The nanobody in this study covers a largely hydrophobic surface of a phage virion morphogenesis family protein, formed by helices and the exposed edge of a β-strand. Its CDR3 loop pairs with that strand, while CDR1 and CDR2 rest against a helix near the target's C-terminus. All structures and outcomes here are computed predictions; none has been measured.

Target: MDINGLVNKITNDVAVELNEEYKRNFERKAFFDQAWPVSKFKNAKGSAMMRTGALRRSIKYNVVTGMITWSSSLPYAKINNEGGEITVTVQMQKFFWAMYYKAAGAITTKKDGSASKSKKNERLTGEAGQWKALALKKVGSKIKITKRQFIGNHPQVTVIVKKHADNHLHIIDSYIKNHLRR

Starting nanobody: QVQLVESGGGLVQAGGSLRLSCAASGSPTNEIRMGWYRQAPGKERELVAAITYRGYTMYADSVKGRFTISRDNAKNTVYLQMNSLKPEDTAVYYCNFISFKMGSERFLVLDYWGKGTPVTVSS

Predicted complex (target, then binder):
């Protein structure tokens, strides 16, 4: 197995384990050992852009030789990871309204037109309300997004990478020794 | 940015010894493997010795028992102790580091090469 084959195997094994560890950060409510800020009563804990289930499900990765790239299907994933402030634009309002209608449209109703009482409908009603609250913010207003890092560099990344590198370096070394013994 | 700096090369008589050093200049790197390669005139570059971050070593058959690779983890430096030198060891010796980098959304495996340090072994 050549060096490119070794790099591919290391990269693939790192991608699998590191992606699982990044998703576990949502269960830890921490970036490995760095706890996320604790939500307070005034904090919009249920804000639609801060919902951890959606963020966790949105994480994707792509692997090519010697490279792993993470991405998200959610346009607000990066600001959650880094923290910061966004300024409401017309295009963002359109996105917030679209998400409101998507959540509201999924609510099931009784024959009289009222919403059925279920845990799913309660969640959707809360989510729709959160998207509507965002959509009603004036253009130019600011939204502060608390940093809740789930992807990035950390000393544990080094531990994971070196573990997989060692595993495959032994395989390559064994192959070279077997072919050099002649 | 990151450069590998070799030192310790030169002219030596057969049977003599040299110690090569290679250190990364600039930002620290996350090294996985360090190694020494050599290239004699008209020949292909060949692996001489390698060492992993955990200390596992390997050597070309032509240098086993004569050369010793070692590393100083604190300095990100790799050494090649060359004893019982022969004229056929005459070459340019290149340092190689394999490392990785994790950015905000991208992980990379990287390899670096030094400019080389010439070693001449006279008979």
């Amino acid at each position: 197995m050549d060096i490119n084959g070794l790099v591919n195997k290391i990269t693939n094994d790192v991608a699998v384990e590191l992606n699982e560890e990044y998703k576990r950060n949502f269960e830890r409510k921490a970036f490995f050992d760095q706890a996320w800020p604790v939500s307070k009563f005034k904090n919009a804990k249920g804000s639609a852009m801060m919902r951890t289930g959606a963020l966790r499900r949105s994480i994707k990765y792509n692997v090519v030789t010697g490279m792993i790239t993470w991405s998200s299907s959610l346009p607000y994933a990066k600001i959650n990871n880094e923290g910061g402030e966004i300024t409401v634009t017309v295009q963002m309002q359109k996105f917030f309204w679209a998400m409101y209608y998507k959540a509201a449209g999924a609510i099931t109703t009784k024959k009289d037109g009222s919403a059925s009482k279920s845990k799913k409908n309660e969640r959707l009603t809360g989510e729709a309300g959160q998207w509507k609250a965002l959509a009603l913010k004036k253009v130019g207003s600011k939204i502060k997004i608390t940093k809740r890092q789930f992807i990035g560099n950390h000393p544990q990344v080094t531990v994971i990478v070196k573990k997989h590198a060692d595993n495959h370096l032994h395989i390559i070394d064994s192959y070279i020794k077997n072919h050099l013994r002649r | 940015q990151v450069q590998l700096v070799e030192s310790g090369g030169g002219l030596v008589q057969a049977g003599g010894s040299l110690r090569l050093s290679c250190a990364a200049s600039g930002s620290p790197t996350n090294e996985i493997r360090m190694g020494w390669y050599r290239q004699a005139p008209g020949k292909e570059r060949e692996l001489v010795a390698a060492i992993t971050y955990r200390g596992y070593t390997m050597y070309a058959d032509s240098v086993k028992g004569r050369f010793t690779i070692s590393r100083d983890n604190a300095k990100n430096t790799v050494y090649l102790q060359m004893n019982s030198l022969k004229p056929e060891d005459t070459a340019v010796y290149y340092c190689n580091f394999i490392s990785f980098k994790m950015g905000s959304e991208r992980f990379l495996v990287l390899d670096y090469w030094g400019k080389g340090t010439p070693v001449t072994v006279s008979s």

Residues are numbered sequentially along each chain, without an antibody numbering scheme. Substitutions are always in the nanobody, and each mutant is built from and compared with the working design, the best one so far.

## Mutant 1: position 100

The substitution p.Phe100Leu replaces a CDR3 ring that lies against the target's helical residues Thr158 and Val161. It is predicted to be very harmful. The mutant cannot be placed reliably on the target, so its contacts are unknown. Leucine is also hydrophobic, which suggests that the size or flat shape of phenylalanine matters here.

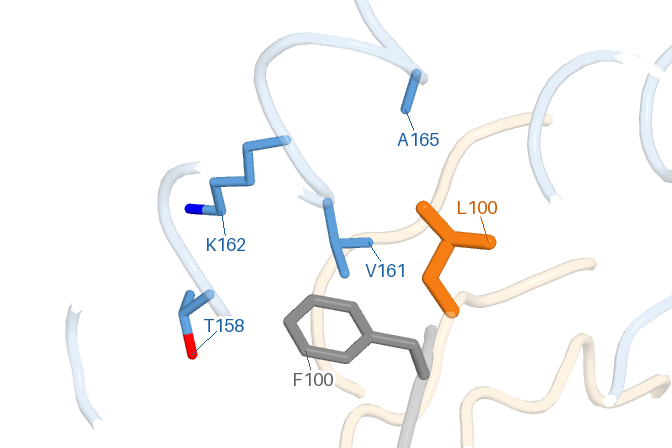
The p.Phe100Leu site near target Thr158 and Val161, with the old side chain gray, the new one orange and target residues blue. Throughout, dashed lines are the polar contacts of just the one model drawn; only those that persist from model to model count as bonds in the text.

## Mutant 2: position 102

Met102 of CDR3, changed by p.Met102Tyr, nestles among target Tyr22, Trp70, Gly152, Asn153 and Val157. The substitution is predicted to be harmless but no improvement, and methionine stays. Tyrosine keeps these neighbours and hydrogen-bonds to Tyr22. The site apparently has room for a ring, although the added bond brings no evident gain.

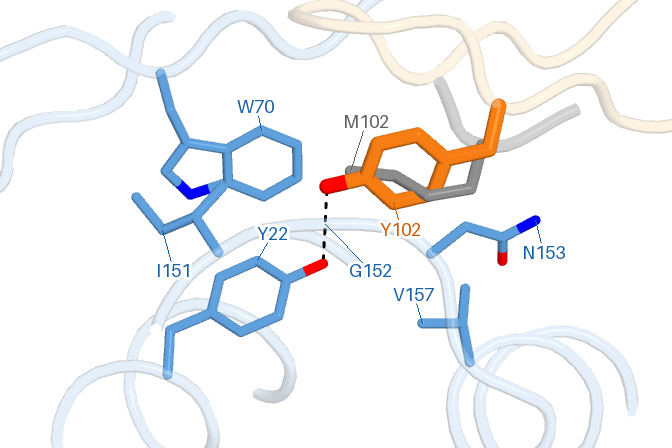
The p.Met102Tyr site with target Tyr22, Trp70 and Val157.

## Mutant 3: position 107

With p.Phe107Tyr, a hydroxyl is added to a CDR3 ring that touches target Val14, Ile68, Trp70 and Val161. The residue's backbone also hydrogen-bonds to that of Ile68. The modelled interface is about as good as before, and phenylalanine is retained. Tyrosine reproduces all these contacts, so the hydroxyl seems to be accommodated without contributing.

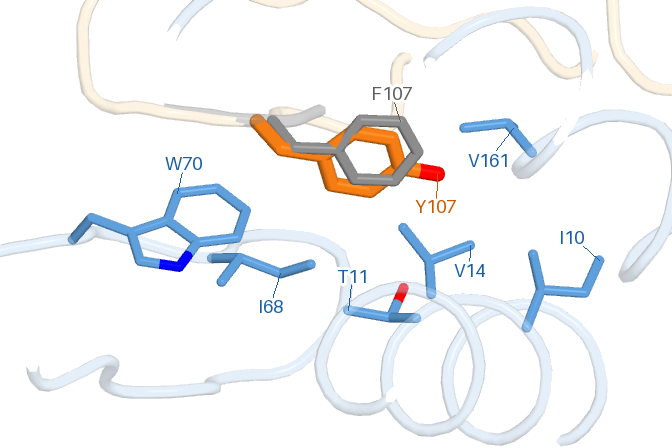
The p.Phe107Tyr site with target Val14, Ile68, Trp70 and Val161.

## Mutant 4: positions 105 and 107

The pair p.Glu105Phe/p.Phe107Asn alters the same ring together with Glu105, whose backbone hydrogen-bonds to that of target Trp70. This mutant is predicted to bind far worse and yields no dependable model of the complex. Putting a small polar amide into a hydrophobic pocket is a plausible cause, but the effect of Phe105 cannot be separated from it.

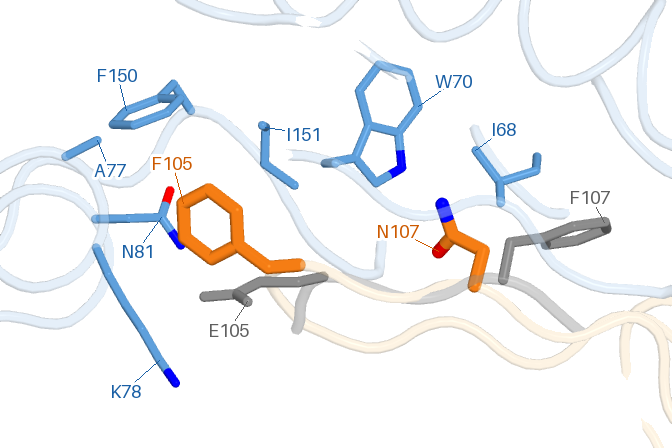
The p.Glu105Phe/p.Phe107Asn sites with target Ile68, Trp70 and Lys78.

## Mutant 5: position 109

In p.Val109Leu, the residue replaced is a CDR3 valine that touches target Val7 and Gly66 and shares a backbone hydrogen bond with the latter. The modelled interface improves, and this mutant becomes the working design. Leucine preserves those interactions and also reaches Ile10. Its extra carbon probably fills hydrophobic space beside the target's N-terminal helix.

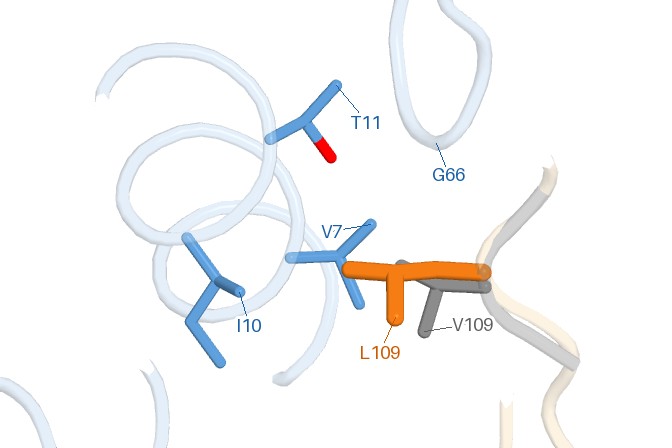
The p.Val109Leu site with target Val7, Ile10 and Gly66.

## Mutant 6: position 108

Leu108, exchanged in p.Leu108His, leans on Met67 of the target strand. Predicted binding is essentially unchanged, so leucine remains. Histidine touches Met67 too. Side chains alternate between the faces of a strand, so position 108 probably points away from the pocket holding residue 107 and can tolerate more polarity.

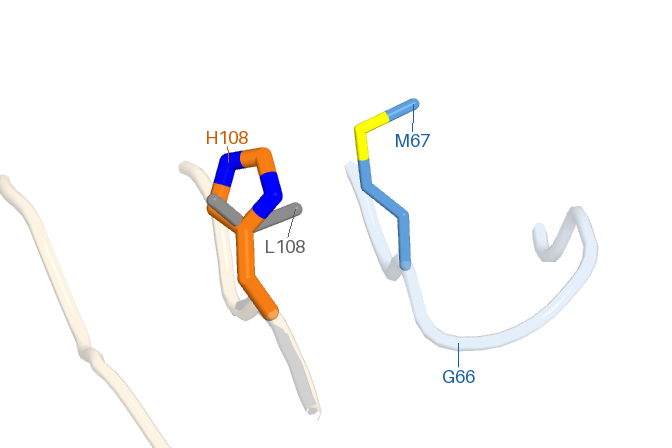
The p.Leu108His site with target Gly66 and Met67.

## Mutant 7: position 106

The substitution p.Arg106Glu reverses the charge of another CDR3 residue lying against target Met67. It is predicted to be neutral and is not adopted. Glutamate maintains the contact, suggesting that the carbon stem of the side chain serves here and the charge matters little.

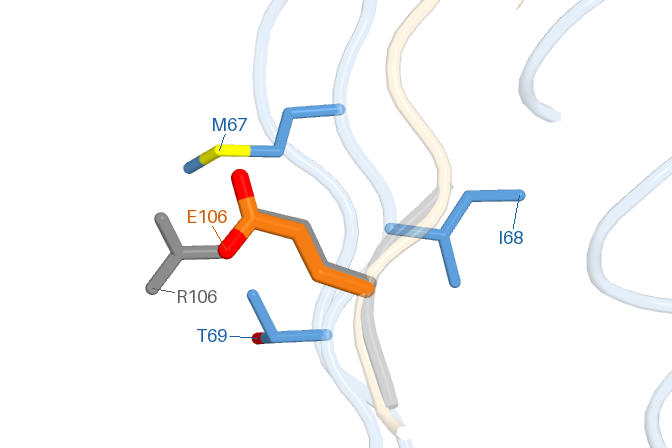
The p.Arg106Glu site with target Met67, Ile68 and Thr69.

## Mutant 8: position 109

Leu109 touches target Val7, Ile10 and Gly66 before p.Leu109Tyr puts a ring in its place. The modelled interface deteriorates sharply. Tyrosine keeps Val7 and the Gly66 backbone bond but trades Ile10 for Thr11, and nanobody Asn30 gains a hydrogen bond to target Thr158. These contacts hardly explain so large a loss, though the rigid, polar-tipped ring may fit poorly where an aliphatic chain sits well.

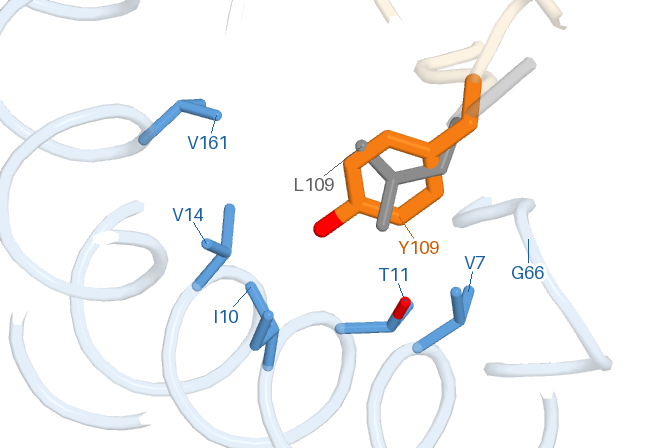
The p.Leu109Tyr site with target Val7, Ile10, Thr11 and Gly66.

## Mutant 9: positions 33 and 107

The combination p.Arg33Ile/p.Phe107Glu replaces a CDR1 arginine touching target Leu6 and Leu169, along with the ring beside Val14, Ile68, Trp70 and Val161. The mutant is predicted to bind much worse. Ile33 meets Ala165 instead, while Glu107 touches Leu18 and Ile68 and hydrogen-bonds to Tyr22 and Trp70. Nanobody Met102 loses both those aromatic partners and Phe100 loses Thr158, although Glu105 gains a salt bridge to target Lys78. The new polar bonds may not repay the cost of burying a charge, but either substitution could contribute.

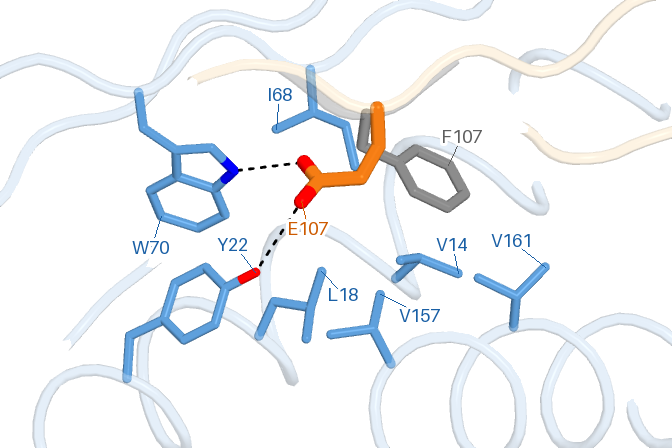
The p.Phe107Glu site with target Leu18, Tyr22, Ile68 and Trp70.

## Mutant 10: positions 56 and 100

In p.Tyr56Trp/p.Phe100Leu, a CDR2 tyrosine touching target His170 changes along with the ring against Thr158 and Val161. The pair is predicted to be very harmful, and no trustworthy binding arrangement emerges. Leu100 alone had this effect in mutant 1, so it is the likely cause, and Trp56 cannot be judged.

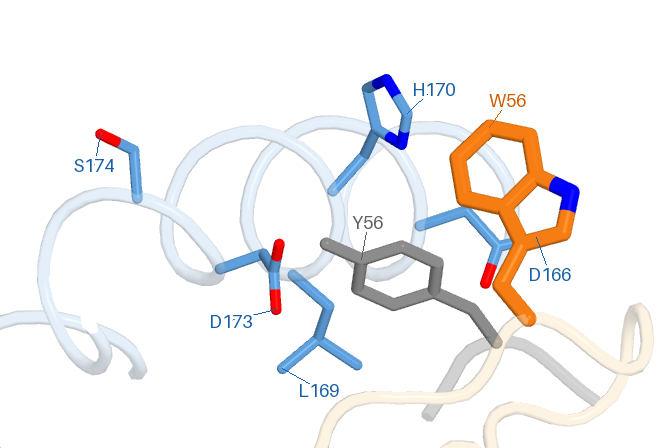
The p.Tyr56Trp site with target Asp166, Leu169, His170 and Asp173.

## Mutant 11: position 107

Here p.Phe107Glu is made alone, removing the ring from among target Val14, Ile68, Trp70 and Val161. Again the modelled interface deteriorates severely, this time leaving the nanobody's placement uncertain. Glutamate is thus sufficient for a loss like that of mutant 9, probably because a carboxylate gives up its surrounding water to enter a hydrophobic pocket.

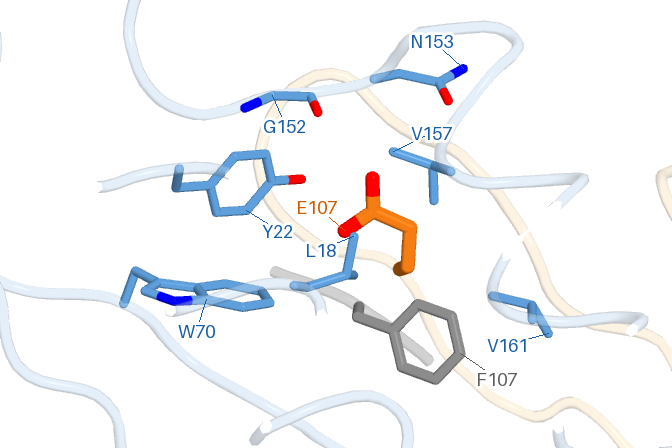
The p.Phe107Glu variant laid onto the earlier design's pose, with target Leu18, Tyr22, Trp70 and Val161.

## Mutant 12: positions 105 and 107

The pair p.Glu105Ser/p.Phe107Leu changes the residues whose backbones bond to target Trp70 and Ile68, including the pocket-bound ring. It is predicted to be helpful, and both substitutions enter the working design. Both backbone bonds survive. Leu107 retains only Ile68 of the ring's partners, while Leu109 gains target Thr11. A smaller hydrophobic side chain may let the loop settle differently, but the contacts do not clearly explain the gain, and neither substitution can be credited alone.

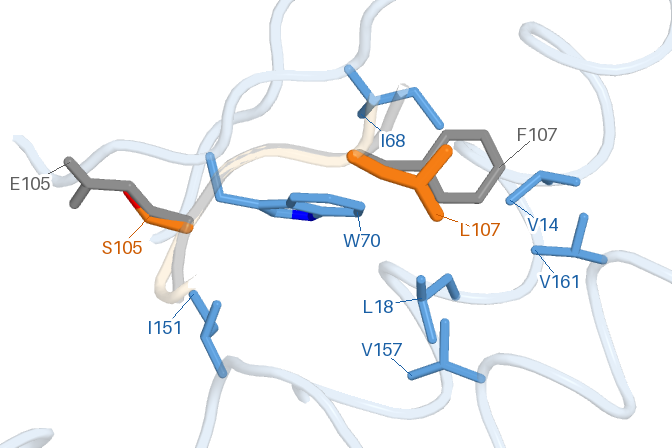
The p.Glu105Ser/p.Phe107Leu sites with target Val14, Ile68, Trp70 and Val161.

## Mutant 13: position 58

Met58 of CDR2, replaced in p.Met58Ile, rests on target Leu169 and Ile172. The change is predicted to make little difference, so methionine is kept. Isoleucine touches Leu169 and Asp173, and nanobody Tyr56 loses contact with Asp166. Either hydrophobic side chain seems able to cover Leu169.

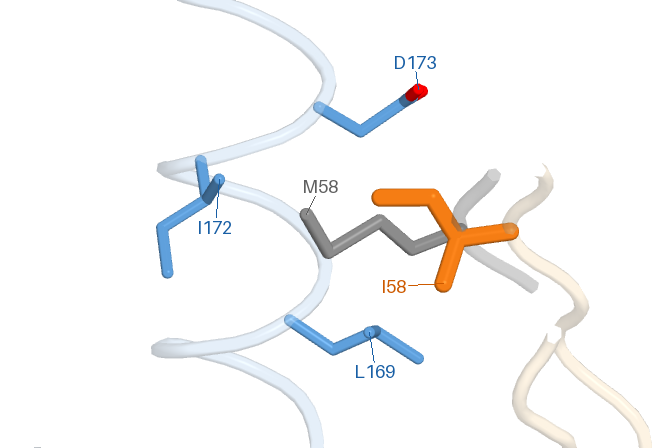
The p.Met58Ile site with target Leu169, Ile172 and Asp173.

## Mutant 14: position 53

The substitution p.Tyr53Ser removes a CDR2 ring that lies against target Lys162. This mutant is predicted to bind better and becomes the working design. Serine still touches Lys162, but nanobody Ile32 no longer does, and Met58 shifts from Ile172 to Asp173. Less bulk may let CDR2 sit more comfortably on the helix, although the contacts give no clear reason.

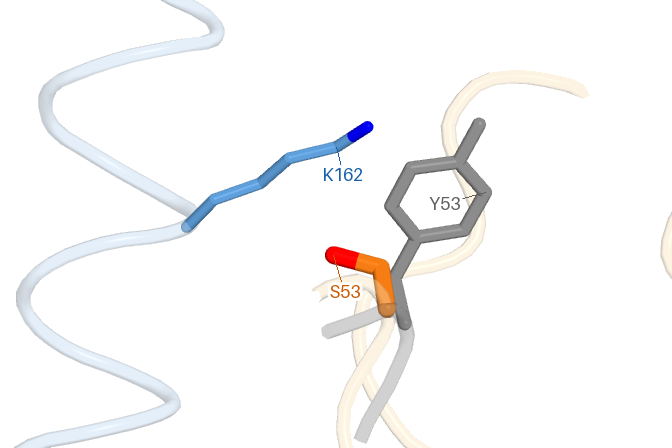
The p.Tyr53Ser site with target Lys162.

## Mutant 15: position 109

With p.Leu109Ile, an isomer replaces the leucine that now meets target Val7, Ile10, Thr11 and Gly66. The substitution is predicted to be harmless, without advantage, and leucine stays. Isoleucine makes the same contacts, while nanobody Tyr56 and Leu107 pick up target His170 and Trp70, respectively. Size and aliphatic character seem to matter more here than where the chain branches.

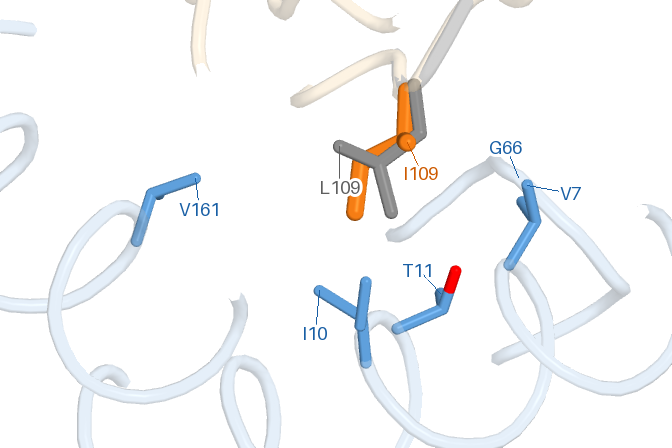
The p.Leu109Ile site with target Val7, Ile10, Thr11 and Gly66.

## The resulting design

The best design is mutant 14, which carries p.Tyr53Ser/p.Glu105Ser/p.Phe107Leu/p.Val109Leu. Its interface is modelled with confidence, and it is predicted to bind far better than the starting nanobody.

Final nanobody: QVQLVESGGGLVQAGGSLRLSCAASGSPTNEIRMGWYRQAPGKERELVAAITSRGYTMYADSVKGRFTISRDNAKNTVYLQMNSLKPEDTAVYYCNFISFKMGSSRLLLLDYWGKGTPVTVSS

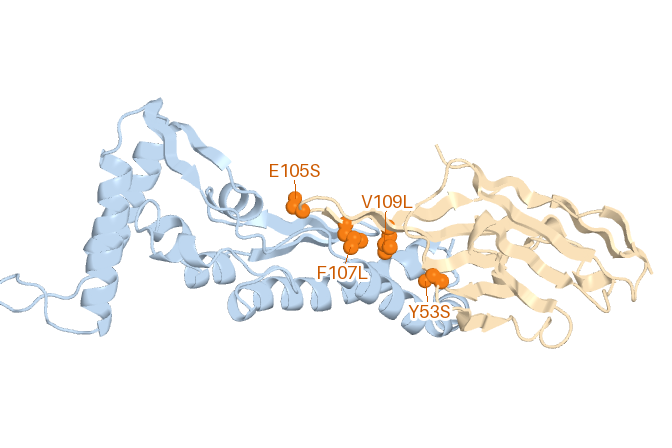
The whole final complex, with the target pale blue, the nanobody pale orange and the side chains that differ from the start as orange spheres.

## What this target asks of a binder

The predictions favor a CDR3 whose backbone at positions 105, 107 and 109 pairs with target Trp70, Ile68 and Gly66, with hydrophobic side chains alongside. Position 109 does best with leucine or isoleucine against target Val7, Ile10 and Thr11. Position 107 accepts phenylalanine or tyrosine, and the best design has leucine there together with Ser105. Phenylalanine is preferred over leucine at 100, while methionine or tyrosine serves at 102. Positions 106 and 108 appear more permissive.

In CDR2, the models favor serine over tyrosine at 53 and accept methionine or isoleucine at 58. Arg54 forms a salt bridge with target Asp166 in both the starting and final designs, although its importance is untested. The choices to avoid, according to these predictions, are leucine at 100, tyrosine at 109, and glutamate, or possibly a small polar residue such as asparagine, at 107.